A methionine on the target's last helix lay in the middle of the site, with an isoleucine one turn along and a lysine and an arginine off to the side. The target was an endonuclease domain-containing protein from Phascolarctobacterium, and its partner was a 74-residue helical minibinder. Every structure and outcome here came from computation, and none from experiment.

The target: MGFIEQNRDLLPYAKYLRKNMTKQEKHLWYDFLSKHRLKWYRQRIIGSYIVDFYCSKLKLVIEIDGGQHLQKNNLYCDNVRTLALQQEGIYVLRFMNSDIDYHFDYVCNEIEKNINERLEKCMDSISKKSPL

The starting binder: MKEEIRLIAQRAKRAGKDRAAQRRTLAKARRLHGRVEREQARLAREGTRAQRAEINLFNRLTAIIVVMLELKLA

Computed backbone of the complex, before any changes:
């Protein structure tokens, strides 16, 4: 049973989003993620959600939010989405459009830092016999 | 396979910064990952849901070990 909730209903929307990426999504994809040694997917369907970028090996989602965190309703929606993804063991890393536009080196460095932290956690877990 | 995965991860941790030991561990990890990929393909066609879930987990775990070692040795 995958993350896709019988998701033919979401397929046209994911295709549309991949064809209509924002400037910031294009920047992160073409200038960093598409060149990365880990495989990344754009506008990936996970359960009932379409996420901006996904690394399946690390169960890591990256999302770019266009200032939506400044509004209370958007914050609630982001929290619900994050909790649902976390129930599937997925970690979510979020950036603002302005981070992409004005602090791109910082964004790339934070992504690499989180990748390395996730890899180390996974390696430690694999090496232990403990169920924890 | 599960025990093999754990033992390779333990070897990688014990080897630390010893690059020759890590190269040997990477070779073992790559071979195990290849075996897992072949079994995953077989079970995608012939396996039960439980068998597919388990082999998918093993695929992820062996891929993580390979990528981690490749990054250390880059």
């Amino acid at each position: 049973m995958g993350f896709i909730e019988q998701n033919r209903d979401l397929l046209p929307y994911a295709k549309y989003l991949r064809k209509n990426m924002t400037k910031q999504e294009k920047h992160l994809w073409y200038d960093f993620l598409s060149k990365h040694r880990l495989k990344w997917y754009r506008q990936r369907i996970i359960g009932s959600y379409i996420v901006d970028f996904y690394c399946s090996k690390l169960k890591l989602v990256i999302e770019i939010d266009g200032g939506q965190h400044l509004q209370k309703n958007n914050l609630y929606c982001d929290n619900v989405r994050t909790l649902a993804l976390q129930q599937e063991g997925i970690y979510v890393l979020r950036f603002m459009n302005s981070d992409i536009d004005y602090h791109f080196d910082y964004v790339c460095n934070e992504i690499e830092k989180n990748i390395n932290e996730r890899l180390e956690k996974c390696m430690d877990s694999i090496s232990k016999k403990s169920p924890l | 396979m599960k025990e093999e995965i754990r033992l390779i991860a333990q070897r990688a941790k014990r080897a630390g910064k010893d690059r020759a030991a890590q190269r040997r561990t990477l070779a073992k990890a790559r071979r195990l990952h290849g075996r897992v990929e072949r079994e995953q393909a077989r079970l995608a066609r012939e396996g039960t849901r439980a068998q597919r879930a388990e082999i998918n987990l093993f695929n992820r775990l062996t891929a993580i070990i390979v990528v981690m070692l490749e990054l250390k040795l880059a």

At the start, the binder's first helix met the target between D124 and K129. Its third helix ran across that methionine, M123, and the neighbouring I126, and also reached the target's R37, L38 and K57.

## Candidate 1: positions 9 and 71

Per the model, binding after A to M at position 9 and L to Y at position 71 moved downward from the start. A9 had rested against the target's I126 and S127, and L71 against its R37. The variant could not be placed reliably, so neither edit could be singled out, and both were dropped.

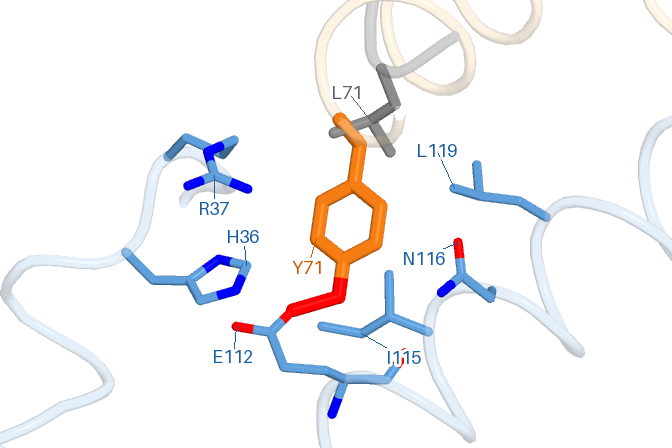
L to Y at position 71, with the old side chain gray, the new one orange, and target residues including R37, E112 and L119 blue. Each close-up shows one of several predicted models, with close polar atoms joined by dashes; the text counts only contacts that most of the models share.

## Candidate 2: position 6

R to D at position 6 produced looser predicted binding than the running best. R6 had lain along the target's S127, K128 and K129. A short carboxylate may have been unable to cover that stretch, though the model gave no dependable pose to check this.

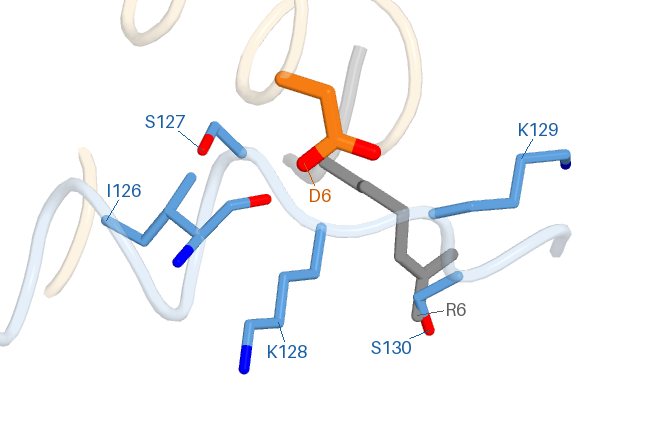
R to D at position 6, beside the target's S127, K128 and K129.

## Candidate 3: positions 40 and 61

Between the running best and a variant with Q to E at position 40 and L to Q at position 61, the model preferred neither. Position 40, on the second helix, made no lasting target contact, and glutamine at 61 leaned on the target's I126 as leucine had. The starting design stayed.

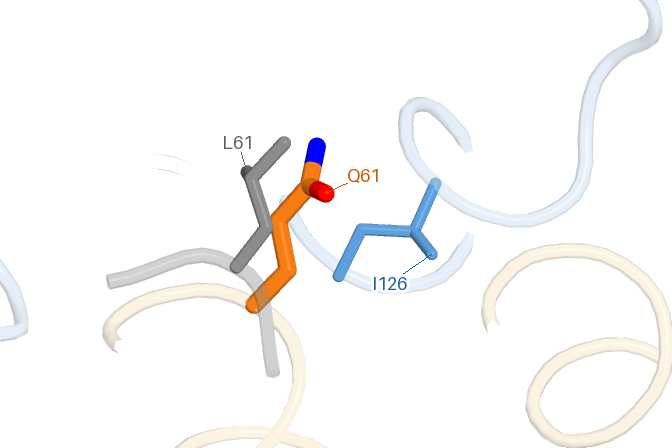
L to Q at position 61, next to the target's I126.

## Candidate 4: position 68

Next came M to F at position 68, and the result was a tighter predicted binder. Methionine had touched the target's L119, E120 and M123. The ring kept E120 and M123, while the binder's K13 also settled against M123. A flat, rigid face plausibly suited that methionine, and F68 was carried forward.

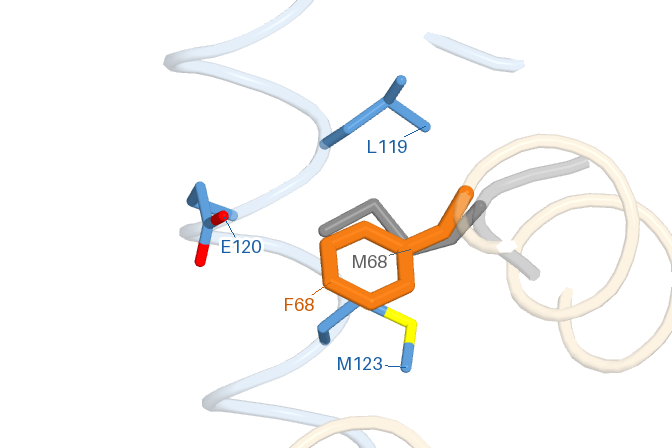
M to F at position 68, with the target's L119, E120 and M123.

## Candidate 5: position 6

After R to M at position 6, modelled binding moved neither up nor down. Methionine covered the same target stretch, S127 to K129, although the binder's K13 slipped off M123. Set beside the aspartate result, this suggested that length mattered more here than positive charge. R6 stayed.

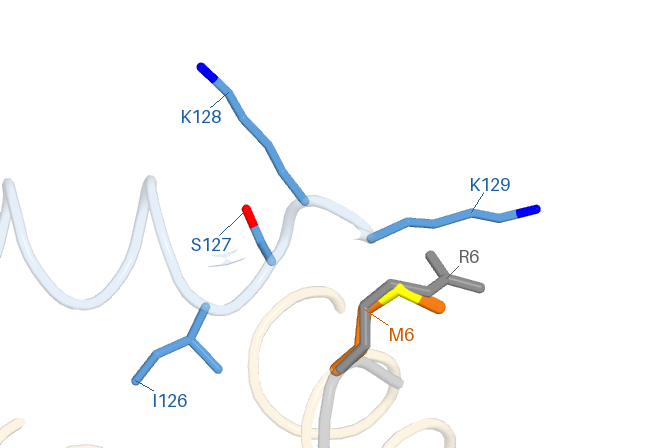
R to M at position 6, along the target's I126 to K129.

## Candidate 6: positions 56 and 67

N to H at position 56 with V to D at position 67 loosened predicted binding. Position 56 had no stable contact either way. V67 had sat against the target's L38 and L119. Aspartate gained a salt bridge to the target's K57 but lost L119, and the binder's A63 left K57. The bridge probably did not repay putting a charge beside leucines.

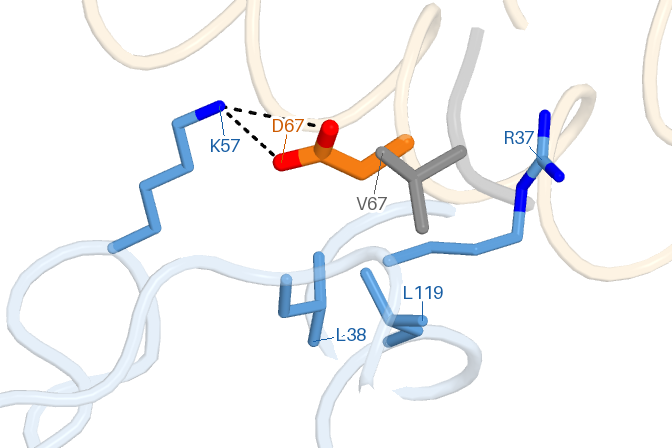
V to D at position 67, among the target's R37, L38, K57 and L119.

## Candidate 7: position 68

Of the running best and the variant with F to I at position 68, the better predicted binder was the running best, by far. The ring had covered the target's E120 and M123, whereas isoleucine left the model unsure where the binder sat. A poorer fit of shape was one possible reason.

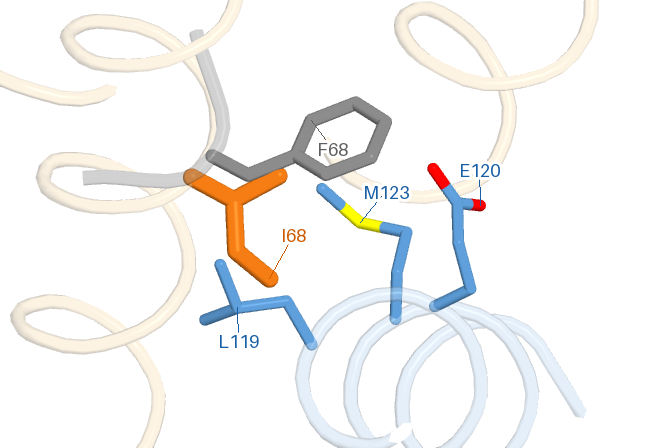
F to I at position 68, near the target's L119, E120 and M123.

## Candidate 8: positions 60 and 68

Here the edits were R to D at position 60 and F to T at position 68, and the result was computed to bind as tightly as the running best. R60 had hydrogen-bonded to the backbone of the target's K57, and D60 formed a salt bridge with that lysine instead. Threonine kept the target's M123 but lost E120. A gain may have offset a loss, and the pair was set aside.

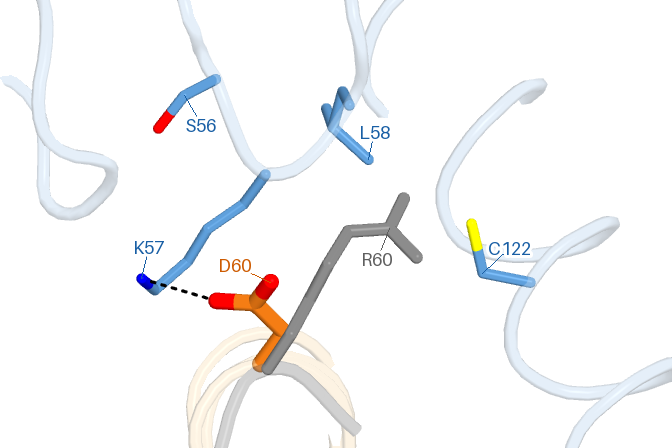
R to D at position 60, beside the target's K57 and C122.

## Candidate 9: positions 60 and 63

Per the model, R to D at position 60 with A to D at position 63 moved binding upward. D60 again paired with the target's K57. Where A63 had merely touched that lysine, D63 formed salt bridges with both K57 and R37. The binder's V67 also reached R37, and its K13 nestled against D124. Acids seemed to suit this basic patch, though neither was tested alone. Both joined F68 in the running best.

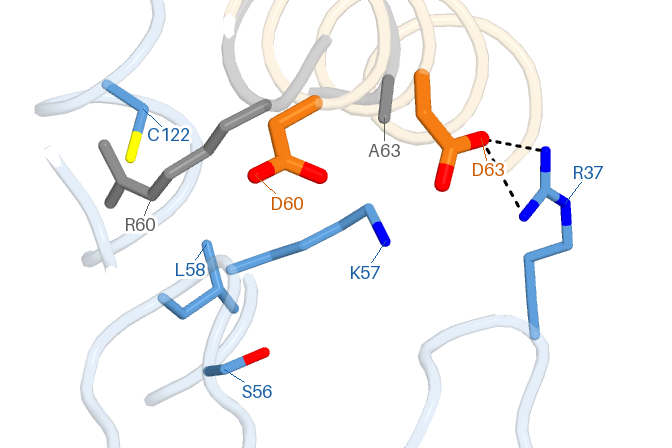
R to D at position 60 and A to D at position 63, with the target's R37 and K57.

## Candidate 10: position 10

Q to N at position 10 produced equivalent predicted binding. The shorter amide still touched the target's S127 but lost the hydrogen bond to its backbone, which apparently contributed little. Q10 was retained.

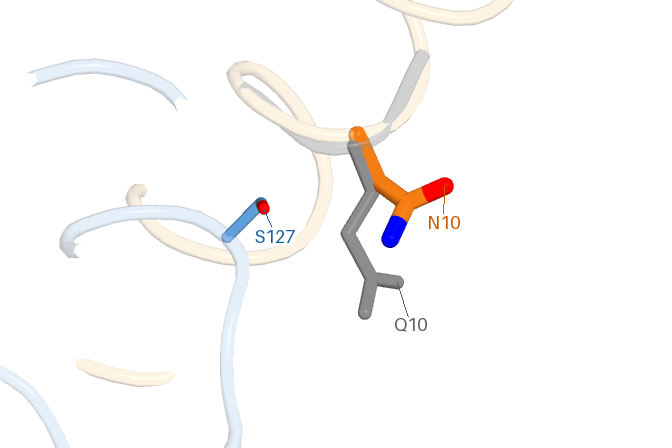
Q to N at position 10, next to the target's S127.

## Candidate 11: position 9

Between the running best and the variant with A to W at position 9, the model strongly favored the running best. Alanine's methyl group had fitted against the target's I126 and S127, and with tryptophan no trustworthy complex emerged. Most likely the helices came too close here to admit an indole.

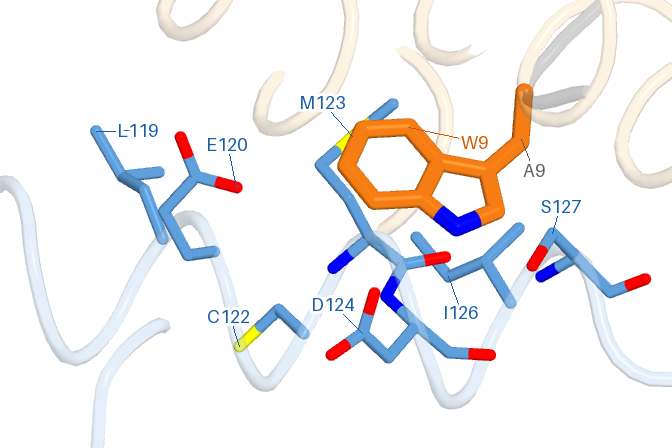
A to W at position 9, laid onto the earlier design's pose, near the target's M123, I126 and S127.

## Candidate 12: positions 2 and 64

Under evaluation were K to I at position 2 and I to H at position 64, and they gave a looser predicted binder. Position 2 held no steady contact in either form. Histidine met the target's K57, C122 and I126 just as isoleucine had, while the binder's D63 lost its packing against K57. The contacts explained little, but a polar ring may have suited this largely nonpolar spot less well.

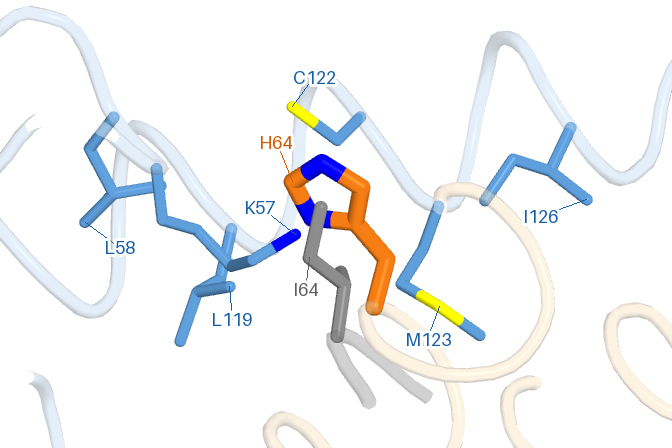
I to H at position 64, among the target's K57, C122 and I126.

## Candidate 13: position 65

After I to Y at position 65, modelled binding fell sharply. I65 had pressed against the target's M123 and I126, at the heart of the site. The variant had no convincing placement, perhaps because a long, hydroxyl-tipped ring could not fit there.

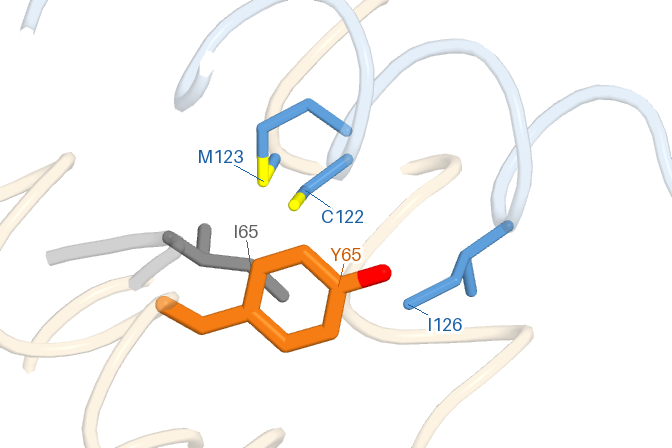
I to Y at position 65, with the target's C122, M123 and I126.

## Candidate 14: position 58

F to N at position 58 left predicted binding about level with the running best. Neither side chain engaged the target consistently, which probably explained why so large a chemical change mattered so little. F58 remained.

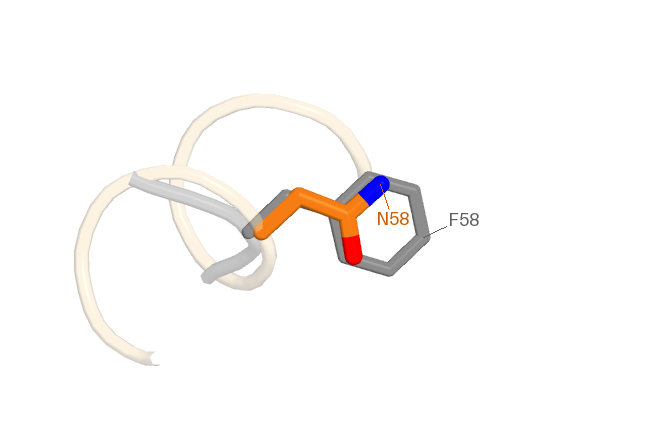
F to N at position 58, with no target residue near enough to draw.

## Candidate 15: position 12

Of the running best and the variant with A to Y at position 12, the running best was expected to bind better. Alanine had only grazed the target's M123. Tyrosine made fuller contact, but the binder's K13 lost its packing against M123 and D124, and its I64 left I126. The added bulk seemed to displace useful neighbours.

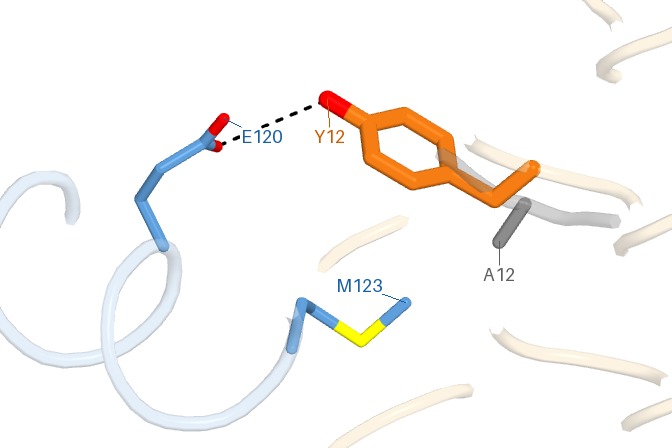
A to Y at position 12, near the target's E120 and M123.

## Candidate 16: positions 2 and 67

This candidate combined K to Q at position 2 with V to K at position 67, and it was a looser binder in the model. Position 2 again found no steady partner. Lysine at 67 kept the target's R37 and L38 but lost L119, and the binder's D63 lost its salt bridge to R37. A positive charge beside that arginine was a plausible cause.

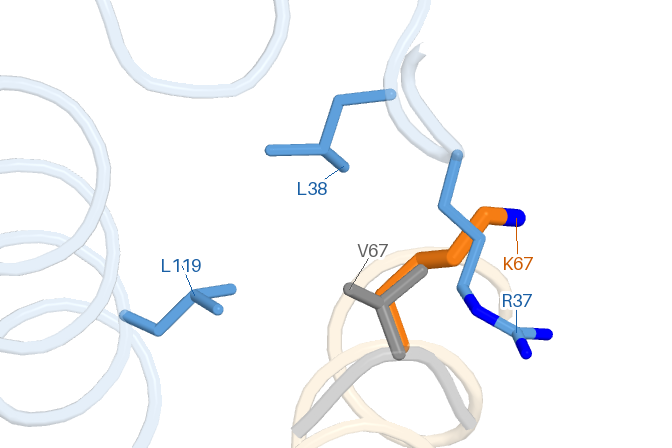
V to K at position 67, beside the target's R37, L38 and L119.

## Candidate 17: position 10

With Q to H at position 10, computed binding held about steady. Histidine only brushed the target's S127, and the binder's R6 took over the hydrogen bond to that backbone, possibly compensating. The running best was unchanged.

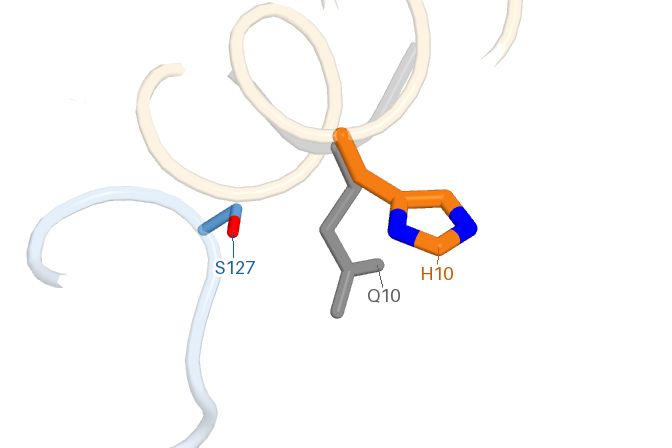
Q to H at position 10, by the target's S127.

## Candidate 18: positions 60 and 64

D to A at position 60 with I to K at position 64 produced weaker predicted binding. Alanine gave up the salt bridge to the target's K57, and lysine kept C122 while losing K57 and I126. The target's R37 also lost its bridge to the binder's D63 and its contact with V67. Either edit could have been responsible.

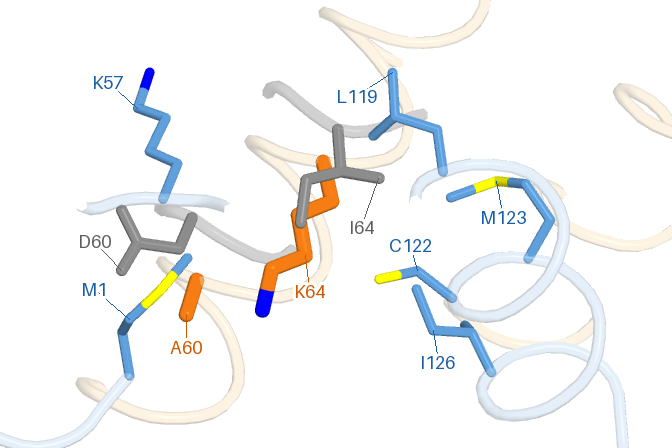
D to A at position 60 and I to K at position 64, with the target's K57, C122 and I126.

## Candidate 19: position 71

Of the running best and the variant with L to R at position 71, the better predicted binder was the variant. Leucine had only skimmed the target's I115, N116 and L119. Arginine formed a salt bridge with the target's E112 and hydrogen-bonded to its backbone and to N116. This polar end of the site apparently suited a long, charged hydrogen-bond donor, and R71 was kept.

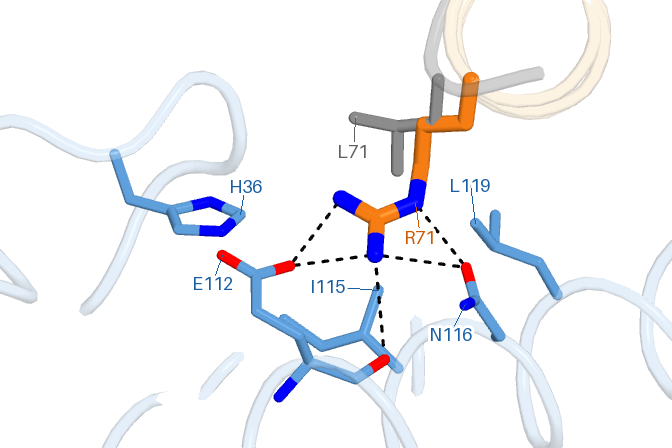
L to R at position 71, near the target's E112, I115, N116 and L119.

## What the predictions favored

The best design overall carried D60, D63, F68 and R71, and was predicted to bind far better than the start, with a confidently modelled interface.

Its sequence: MKEEIRLIAQRAKRAGKDRAAQRRTLAKARRLHGRVEREQARLAREGTRAQRAEINLFNDLTDIIVVFLERKLA

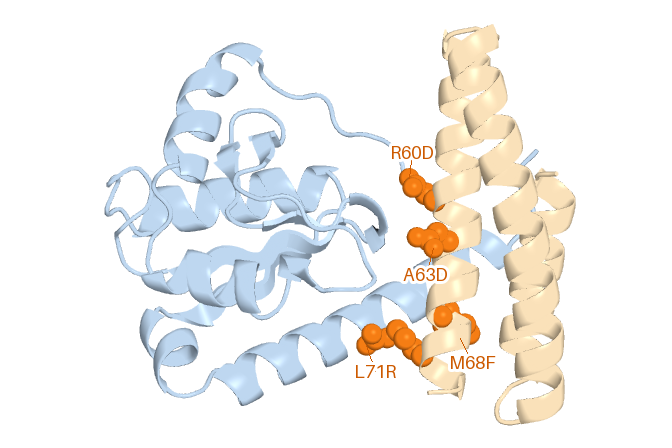
The whole final complex, with the target pale blue, the binder pale orange and the side chains that differ from the start as orange spheres.

The predictions favored a nonpolar centre, with the binder's A9, I64, I65 and F68 around the target's C122, M123 and I126, and V67 against its L38 and L119. Of the residues tried, alanine did best at 9, aliphatic side chains at 64, 65 and 67, and an aromatic ring at 68.

Around that centre they favored complementary charges: acids at 60 and 63 facing the target's K57 and R37, and arginine at 71 facing its E112. The binder's K13, E70 and K72 also bridged to the target's D124, R37 and E120 respectively, though none was varied. Position 6 appeared to need a long side chain, while 10, 40, 58 and 61 tolerated the edits tried.

The things to avoid, by these predictions, were bulk at 9, 12 and 65, aspartate at 6 and isoleucine at 68. Polar or charged side chains at 64 and 67 also looked unfavorable, although that evidence came only from paired edits.